Side-chain replacements in a nanobody against MazF

The target is the mRNA interferase MazF from Burkholderiaceae: MKDGIPDAGDVVRLHVGPSRGNEQDGYRAVLVISDIVMNDITGRFTGLPITSKIRGWETEVPITSLKRPGVALVDQLRSWSHVHRELAFRGETVTKEELDAAKYAIRAFLQL

The starting nanobody, numbered sequentially like the target, is: EVQLVESGGGLVQAGGSLRLSCVASGIAISKSLLAWYRQPPGNERDWVATIYRNQIYYADSVKGRFTVSRDNAKNTLYLQMNSLEPEDTATYYCWDGNHDIWGQGTLVTVSS

Modelled complex:
Amino acid sequence: MKDGIPDAGDVVRLHVGPSRGNEQDGYRAVLVISDIVMNDITGRFTGLPITSKIRGWETEVPITSLKRPGVALVDQLRSWSHVHRELAFRGETVTKEELDAAKYAIRAFLQL
Amino acid sequence: EVQLVESGGGLVQAGGSLRLSCVASGIAISKSLLAWYRQPPGNERDWVATIYRNQIYYADSVKGRFTVSRDNAKNTLYLQMNSLEPEDTATYYCWDGNHDIWGQGTLVTVSS
């Protein structure tokens, strides 16, 4: 990403290469969960894919403050490189409430 | 026929109140991710409020003045708007995320 280091609450876009199993090939929006300080140190970030296909599952967290509404997918929590990957950032950041809900759902999913 | 129909918009003086309704037909909204958006004249659509299960979120610009609610028996989503200001002037839309459908919008004009 040429727009800087991702921070918690940012929505970044990245190309998800050909997938195996339940991941789709294409360009995906991702909610950044990990903090900017750690993301800078590691050269990576951890986040949740965002989709407009809402199924009503408990692992779906509403993300409705953005231009295109959808849900963050807690069960697809993943780490990506931001130094070896081109990220697009369009100035989109979720609300504090949305970020907190995503963090809470991750804790519940992982039984932390 | 599946649709959402907004009503209750109109012209109101600054400081006044309006209650918007969004009536769903052909679908049940009782367990849906529901939200209100607004599009001010000549501007992009903005998020207003979200209701999902027991969770309700508001945009900072409306917090404390607007209240979202749902009446499952009437299959209707509401937006109570108090202390209206000229900058609240917009076409208001409801959205059901589970069915990915939008209403046609209802115009609210707030005069000074």
């Amino acid at each position: 990403m040429k727009d800087g280091i991702p921070d918690a609450g940012d929505v970044v876009r990245l190309h998800v290469g050909p997938s195996r199993g339940n991941e789709q090939d294409g360009y995906r929006a991702v909610l950044v969960i990990s903090d900017i300080v750690m993301n800078d140190i590691t050269g990576r970030f951890t986040g949740l894919p965002i989709t407009s296909k809402i199924r009503g599952w408990e692992t779906e967290v509403p993300i409705t403050s953005l231009k295109r509404p959808g849900v963050a997918l807690v069960d697809q929590l993943r780490s990506w490189s931001h130094v070896h990957r081109e990220l697009a950032f369009r100035g989109e950041t979720v609300t504090k409430e949305e970020l907190d809900a995503a963090k809470y759902a991750i804790r519940a999913f992982l039984q932390l | 026929e599946v649709q959402l129909v907004e009503s209750g918009g109109g012209l109101v003086q600054a400081g006044g109140s309006l209650r918007l309704s969004c009536v769903a037909s052909g679908i049940a909204i009782s367990k849906s991710l529901l939200a209100w958006y607004r599009q001010p004249p000549g501007n992009e659509r903005d998020w207003v409020a979200t209701i999902y299960r027991n969770q309700i979120y508001y945009a900072d610009s409306v917090k404390g003045r607007f209240t979202v609610s749902r009446d499952n028996a009437k299959n209707t989503l509401y937006l109570q708007m108090n202390s209206l200001e000229p900058e609240d002037t917009a076409t208001y839309y409801c959205w059901d995320g589970n069915h990915d459908i939008w209403g046609q919008g209802t115009l609210v004009t707030v005069s000074s």

All structures and outcomes here are model predictions, and none has been tested experimentally.

The first variant makes T50H and Y57R in the binder's CDR2 loop. Thr50 hydrogen-bonds to the target's Thr64, and Tyr57 rests against its helical Glu97. With these replacements, the binder is predicted to rank far below the starting design. It cannot be placed reliably on the target, so neither replacement can be singled out.

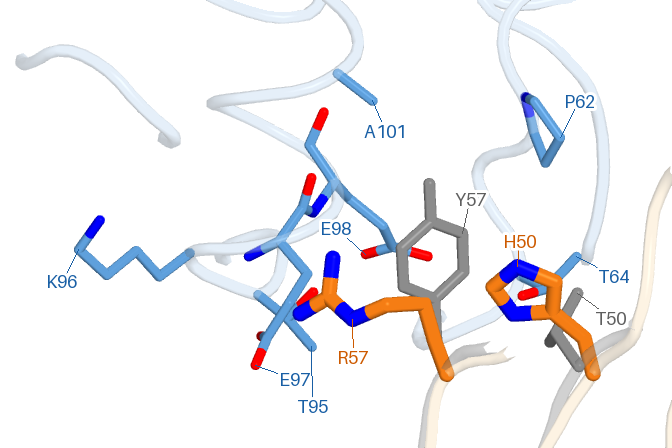
T50H and Y57R, overlaid on the earlier pose near target Pro62, Thr64 and Glu97, with old side chains gray, new ones orange and target residues blue. The close-ups each come from a single predicted structure, whose polar contacts are dashed; a bond that most other predictions lack is treated as absent in the text.

The starting design remains the current lead. Y57K changes the same tyrosine, while N98Q lengthens a CDR3 asparagine that grazes the target's Ile54 and Gly56. Predicted affinity declines steeply. No dependable binding arrangement emerges, although lysine might seem a natural partner for the target's Glu97.

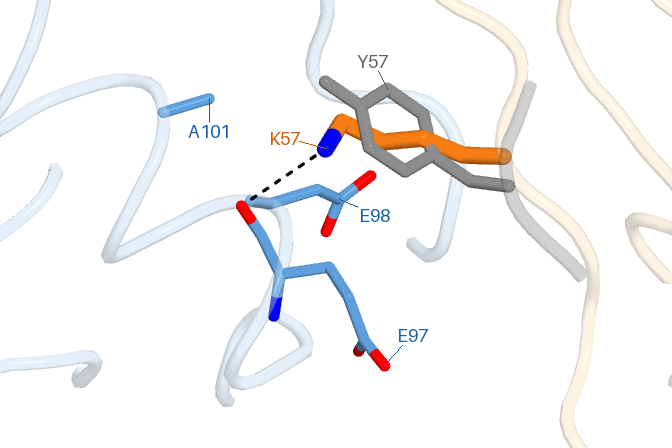
Y57K beside target Glu97, Glu98 and Ala101.

T50I removes the hydroxyl available to the target's Thr64, and Y52K replaces a CDR2 ring lying on its Pro62. The modelled complex seems far more loosely bound. Its geometry is uncertain, but losing either the hydrogen bond or the ring's contact could be costly.

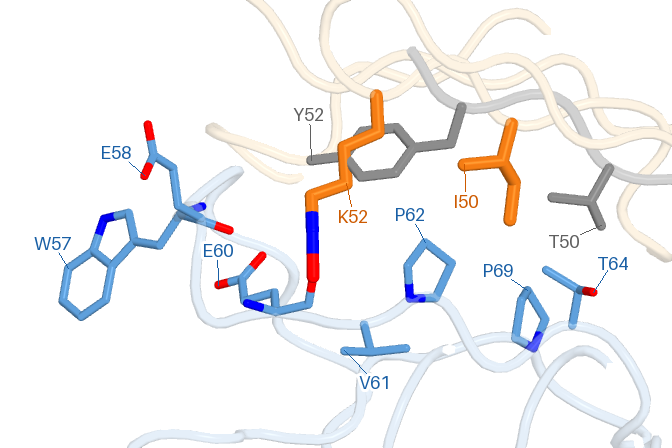
T50I and Y52K near target Glu60, Pro62 and Thr64.

R53V replaces a CDR2 arginine that hydrogen-bonds to the backbone of the target's Gly56. With it in place, the binder is predicted to roughly match the current lead, which is retained. Valine makes no lasting target contact, suggesting that the arginine's bond adds little overall.

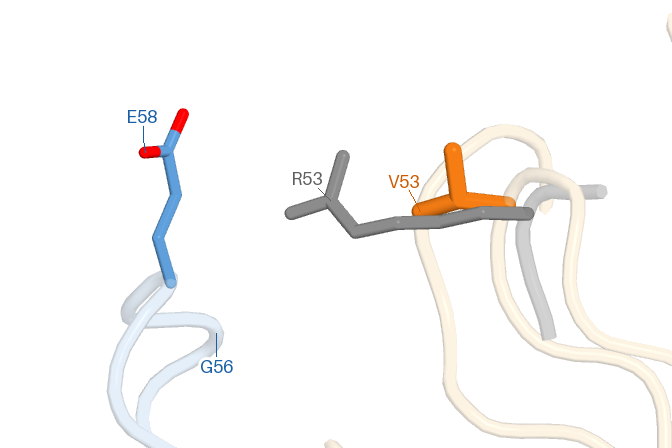
R53V near target Gly56 and Glu58.

Y57R is now paired with N98L, changing the residues against the target's Glu97 and near its Ile54 and Gly56. The predictions suggest a less potent binder than the current lead. Arg57 lies against target Glu97 without forming a salt bridge, and Leu98 meets target Arg55. Opposite charges evidently need not pair just because they are close.

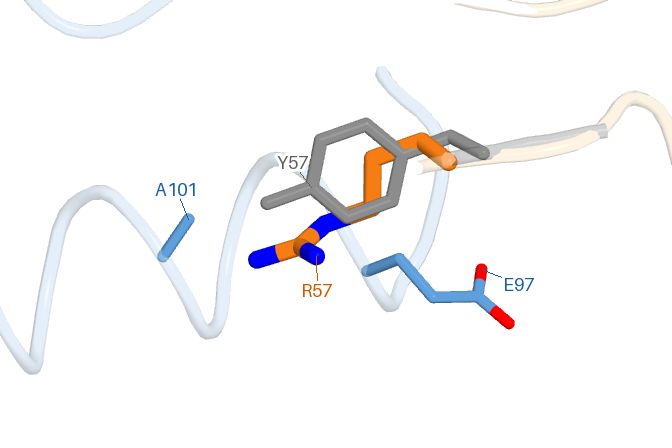
Y57R beside target Glu97 and Ala101.

S32N changes a CDR1 serine with no persistent target contact, and Y57L puts a smaller, aliphatic side chain in place of the ring against the target's Glu97. The binder is predicted to rank above the current lead and takes its place. Asn32 stays clear of the target, while Leu57 keeps the Glu97 contact. Binder Thr50 now touches target Pro62 and Tyr52 hydrogen-bonds to target Glu60, although binder Trp95 leaves target Ile54. Leucine may let CDR2 settle closer, but its effect is not separated from that of S32N.

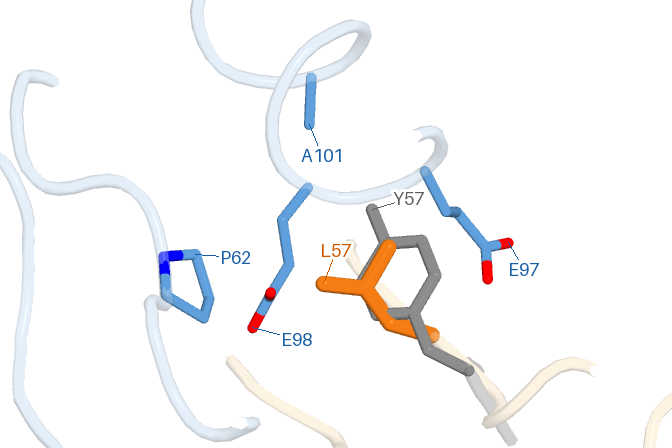
Y57L among target Pro62, Glu97, Glu98 and Ala101.

W95S replaces the CDR3 tryptophan that covers the target's Pro69. Computed affinity falls far below that of the current lead. The binder has no reliable placement, probably because serine offers almost none of the broad nonpolar surface that suits a proline ring.

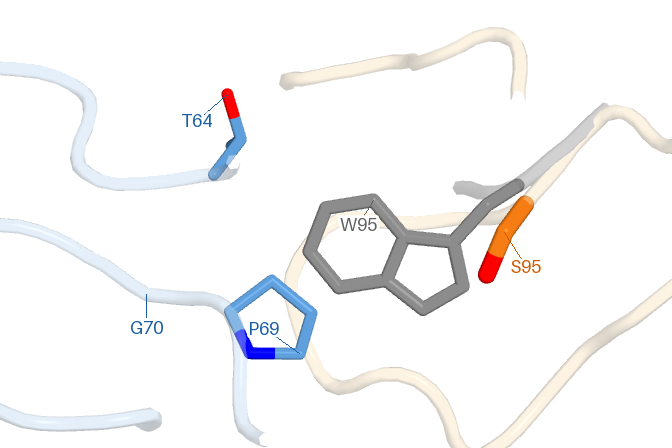
W95S, overlaid on the earlier pose, near target Thr64, Pro69 and Gly70.

L33N changes a CDR1 leucine nestled against the target's Ile54, Pro62 and Thr64. It comes with Y58L in CDR2, where the tyrosine makes a backbone hydrogen bond with target Glu97. The complex is predicted to be much more loosely bound. Its arrangement is unresolved; a polar amide may suit that largely nonpolar patch poorly, though Y58L could also contribute.

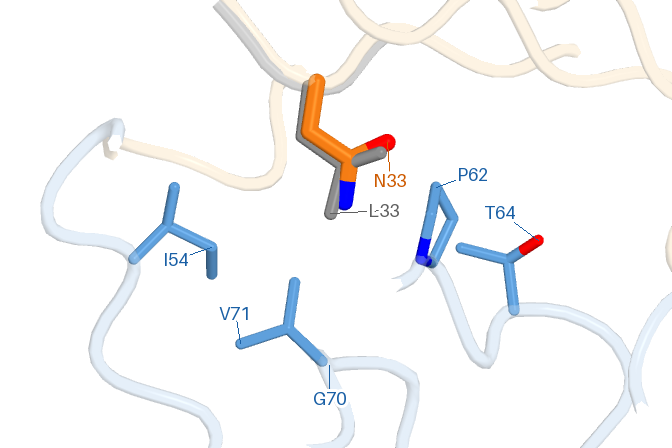
L33N, overlaid on the earlier pose, near target Ile54, Pro62 and Thr64.

I56R and L57H change CDR2 neighbours that respectively brush and lean on the target's Glu97. With both in place, the binder is expected to underperform the current lead. Arg56 finds no stable partner, while His57 still touches Glu97. Binder Trp95 regains target Ile54, but the Thr50 contact with target Pro62 and the Tyr52 bond to target Glu60 disappear. This reverses the shift seen when Leu57 arrived, hinting that those CDR2 contacts matter.

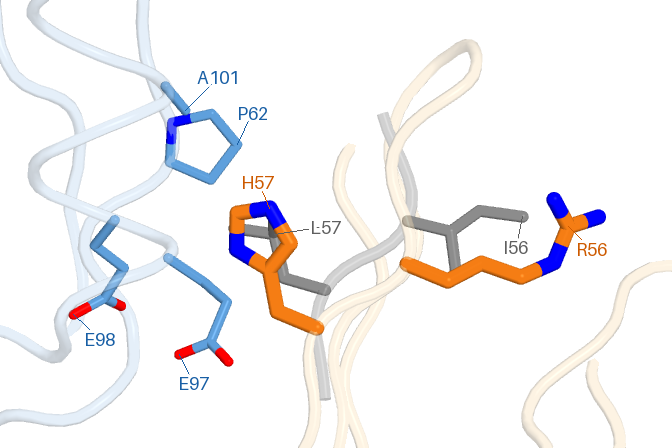
I56R and L57H near target Pro62, Glu97 and Ala101.

W95M replaces the tryptophan on the target's Pro69 with a flexible nonpolar chain. This is predicted to make the binder far less potent than the current lead. Met95 still reaches Pro69, so the contacts alone do not explain the loss. Together with W95S, it suggests a need for the size and rigidity of the indole ring.

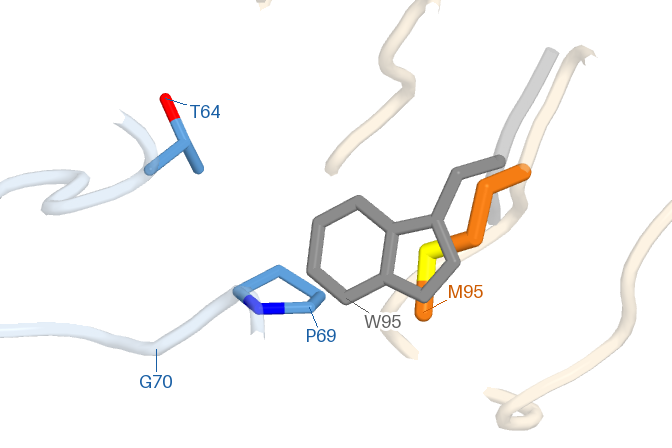
W95M near target Thr64, Pro69 and Gly70.

R53G removes the side chain of the arginine that bonds to the target's Gly56 backbone and now also touches its Glu58. The binder is predicted to rank above the current lead, and this variant becomes the lead. Gly53 has no sustained target contact, but binder Leu57 now reaches target Pro62. Since valine also lost the arginine's bond yet brought no gain, glycine's backbone freedom may be what helps CDR2 fit.

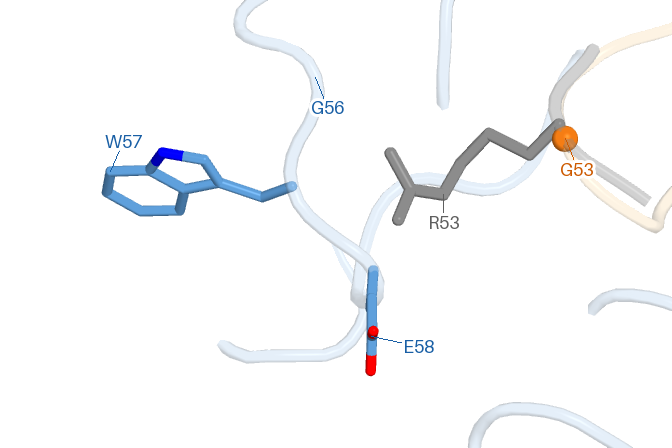
R53G near target Gly56, Trp57 and Glu58.

N98E puts an acid in place of the asparagine, which in this lead sits against the target's Ile54. Predicted affinity drops sharply. The new glutamate only skims target Ile54, Arg55 and Gly56. Binder Tyr52 loses target Ile54 and Glu60, and Thr50 loses target Pro62. New contacts, including binder Tyr37 with target Pro69 and Tyr52 with the target's Trp57 backbone, apparently do not compensate. A longer, charged side chain may fit poorly beside isoleucine and disturb the neighbouring loop.

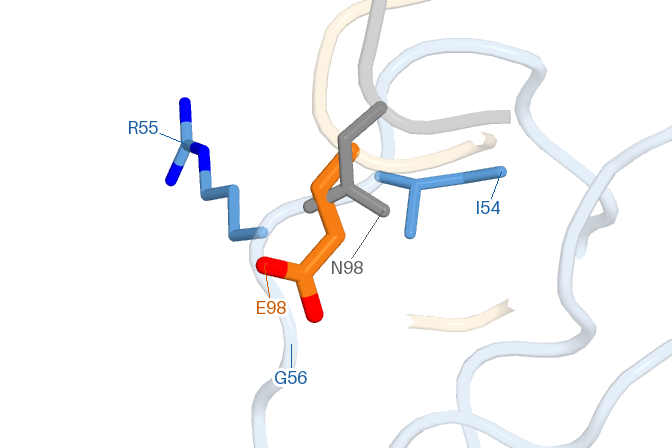
N98E near target Ile54, Arg55 and Gly56.

Y52L and N98R come next. Binder Tyr52 lies against the target's Ile54, Glu60 and Pro62, hydrogen-bonding to Glu60 and the Gly56 backbone, while Asn98 touches Ile54. The modelled complex seems far more loosely bound. No trustworthy placement is found. Leucine cannot supply the tyrosine's hydroxyl, and arginine is again long and charged at position 98, so either may be responsible.

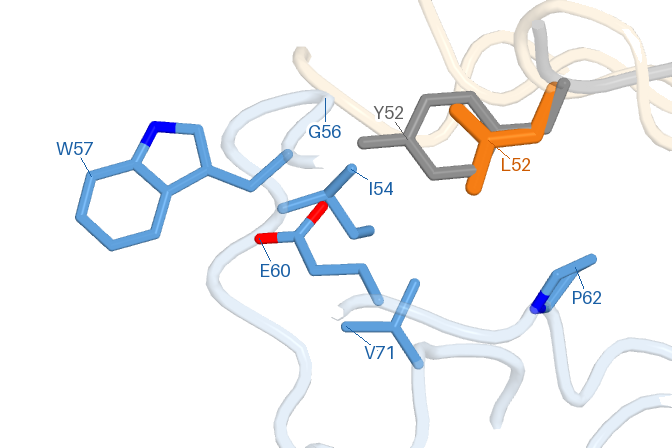
Y52L among target Ile54, Gly56, Glu60 and Pro62.

Y52R changes the same well-connected tyrosine, and L57K replaces the leucine spanning the target's Pro62 and Glu97. The binder is predicted to underperform the current lead. Arg52 keeps target Pro62 and bonds to the Glu60 backbone, but Lys57 makes only glancing contact with the target's helix. Binder Leu33 loses target Ile54 and Thr64, which Trp95 picks up. The positive charges seem unable to replace a close nonpolar fit.

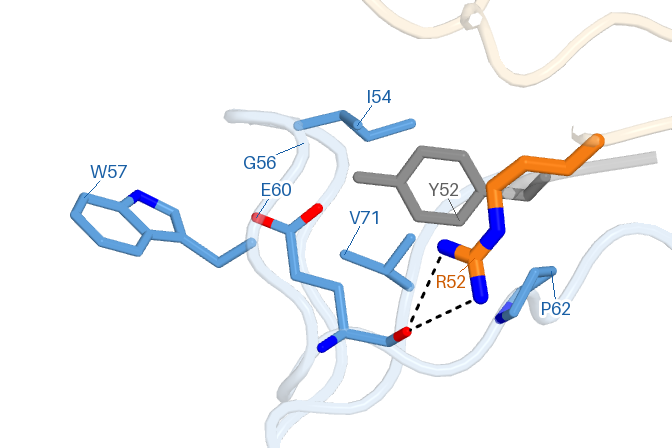
Y52R among target Ile54, Gly56, Glu60 and Pro62.

L33F enlarges the leucine on the target's Ile54 and Thr64, and L57I moves the branch point of the one on its Pro62 and Glu97. These replacements are expected to leave the binder far less potent. The binding arrangement is undetermined. Both preserve hydrophobicity, so shape probably matters at one or both positions.

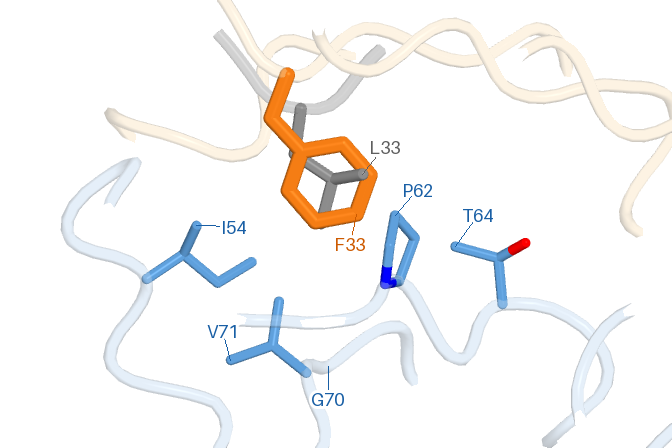
L33F near target Ile54, Pro62 and Thr64.

T50H replaces the threonine touching the target's Pro62 and bonded to its Thr64, while Y52M replaces the tyrosine reaching its Ile54, Gly56, Glu60 and Pro62. The binder is predicted to rank below the current lead. His50 preserves the threonine's contacts, but Met52 keeps only Pro62. Binder Gln55 loses target Glu60 and Pro62, and binder Asp60 approaches the like-charged target Glu97. The lost tyrosine network is a plausible cause, though the bulkier histidine may share the cost.

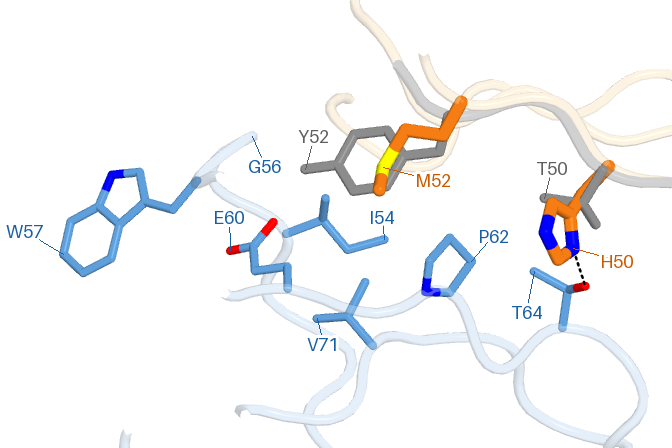
T50H and Y52M among target Ile54, Glu60, Pro62 and Thr64.

N32H changes the CDR1 asparagine, which has no regular target contact. Predicted affinity is about that of the current lead, which stays. Histidine also remains away from the target, suggesting that this position is tolerant.

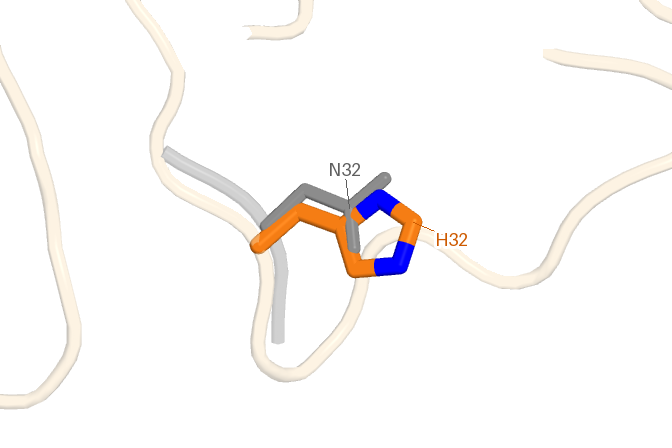
N32H, with no target residue close enough to be drawn.

The best design carries S32N, R53G and Y57L. It is predicted to bind far better than the starting nanobody, with a confidently modelled interface.

Its sequence is: EVQLVESGGGLVQAGGSLRLSCVASGIAISKNLLAWYRQPPGNERDWVATIYGNQILYADSVKGRFTVSRDNAKNTLYLQMNSLEPEDTATYYCWDGNHDIWGQGTLVTVSS

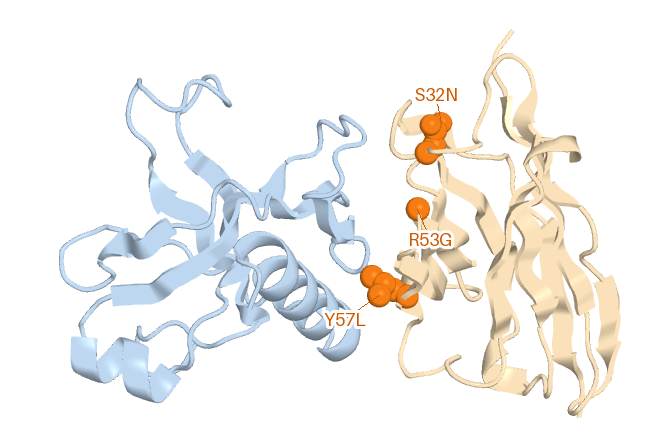
The final complex, with the target pale blue, the binder pale orange and the side chains at S32N, R53G and Y57L as orange spheres.

The predictions favor a close, mostly uncharged fit around the target's Ile54, Pro62, Thr64 and Pro69. On the binder, that means tryptophan at 95 over Pro69, leucine at 33 against Ile54 and Thr64, and a small hydrogen-bonding threonine at 50. Tyr52 supplies both a ring and hydrogen bonding toward target Gly56 and Glu60, with Gln55 alongside. Glycine suits position 53, leucine at 57 spans target Pro62 and Glu97, and compact, neutral asparagine suits 98. The preferences at 33, 50, 52 and 57 rest on paired replacements and are less certain.

The binder's framework also carries the modelled interface, though it was never varied: Tyr37 and Trp47 hydrogen-bond to target Thr64, and Glu44 and Lys63 form salt bridges with target Lys67 and Glu97, respectively. The predictions argue against shrinking Trp95, putting a charge at 98, or adding positive residues to CDR2 merely because the target has glutamates nearby.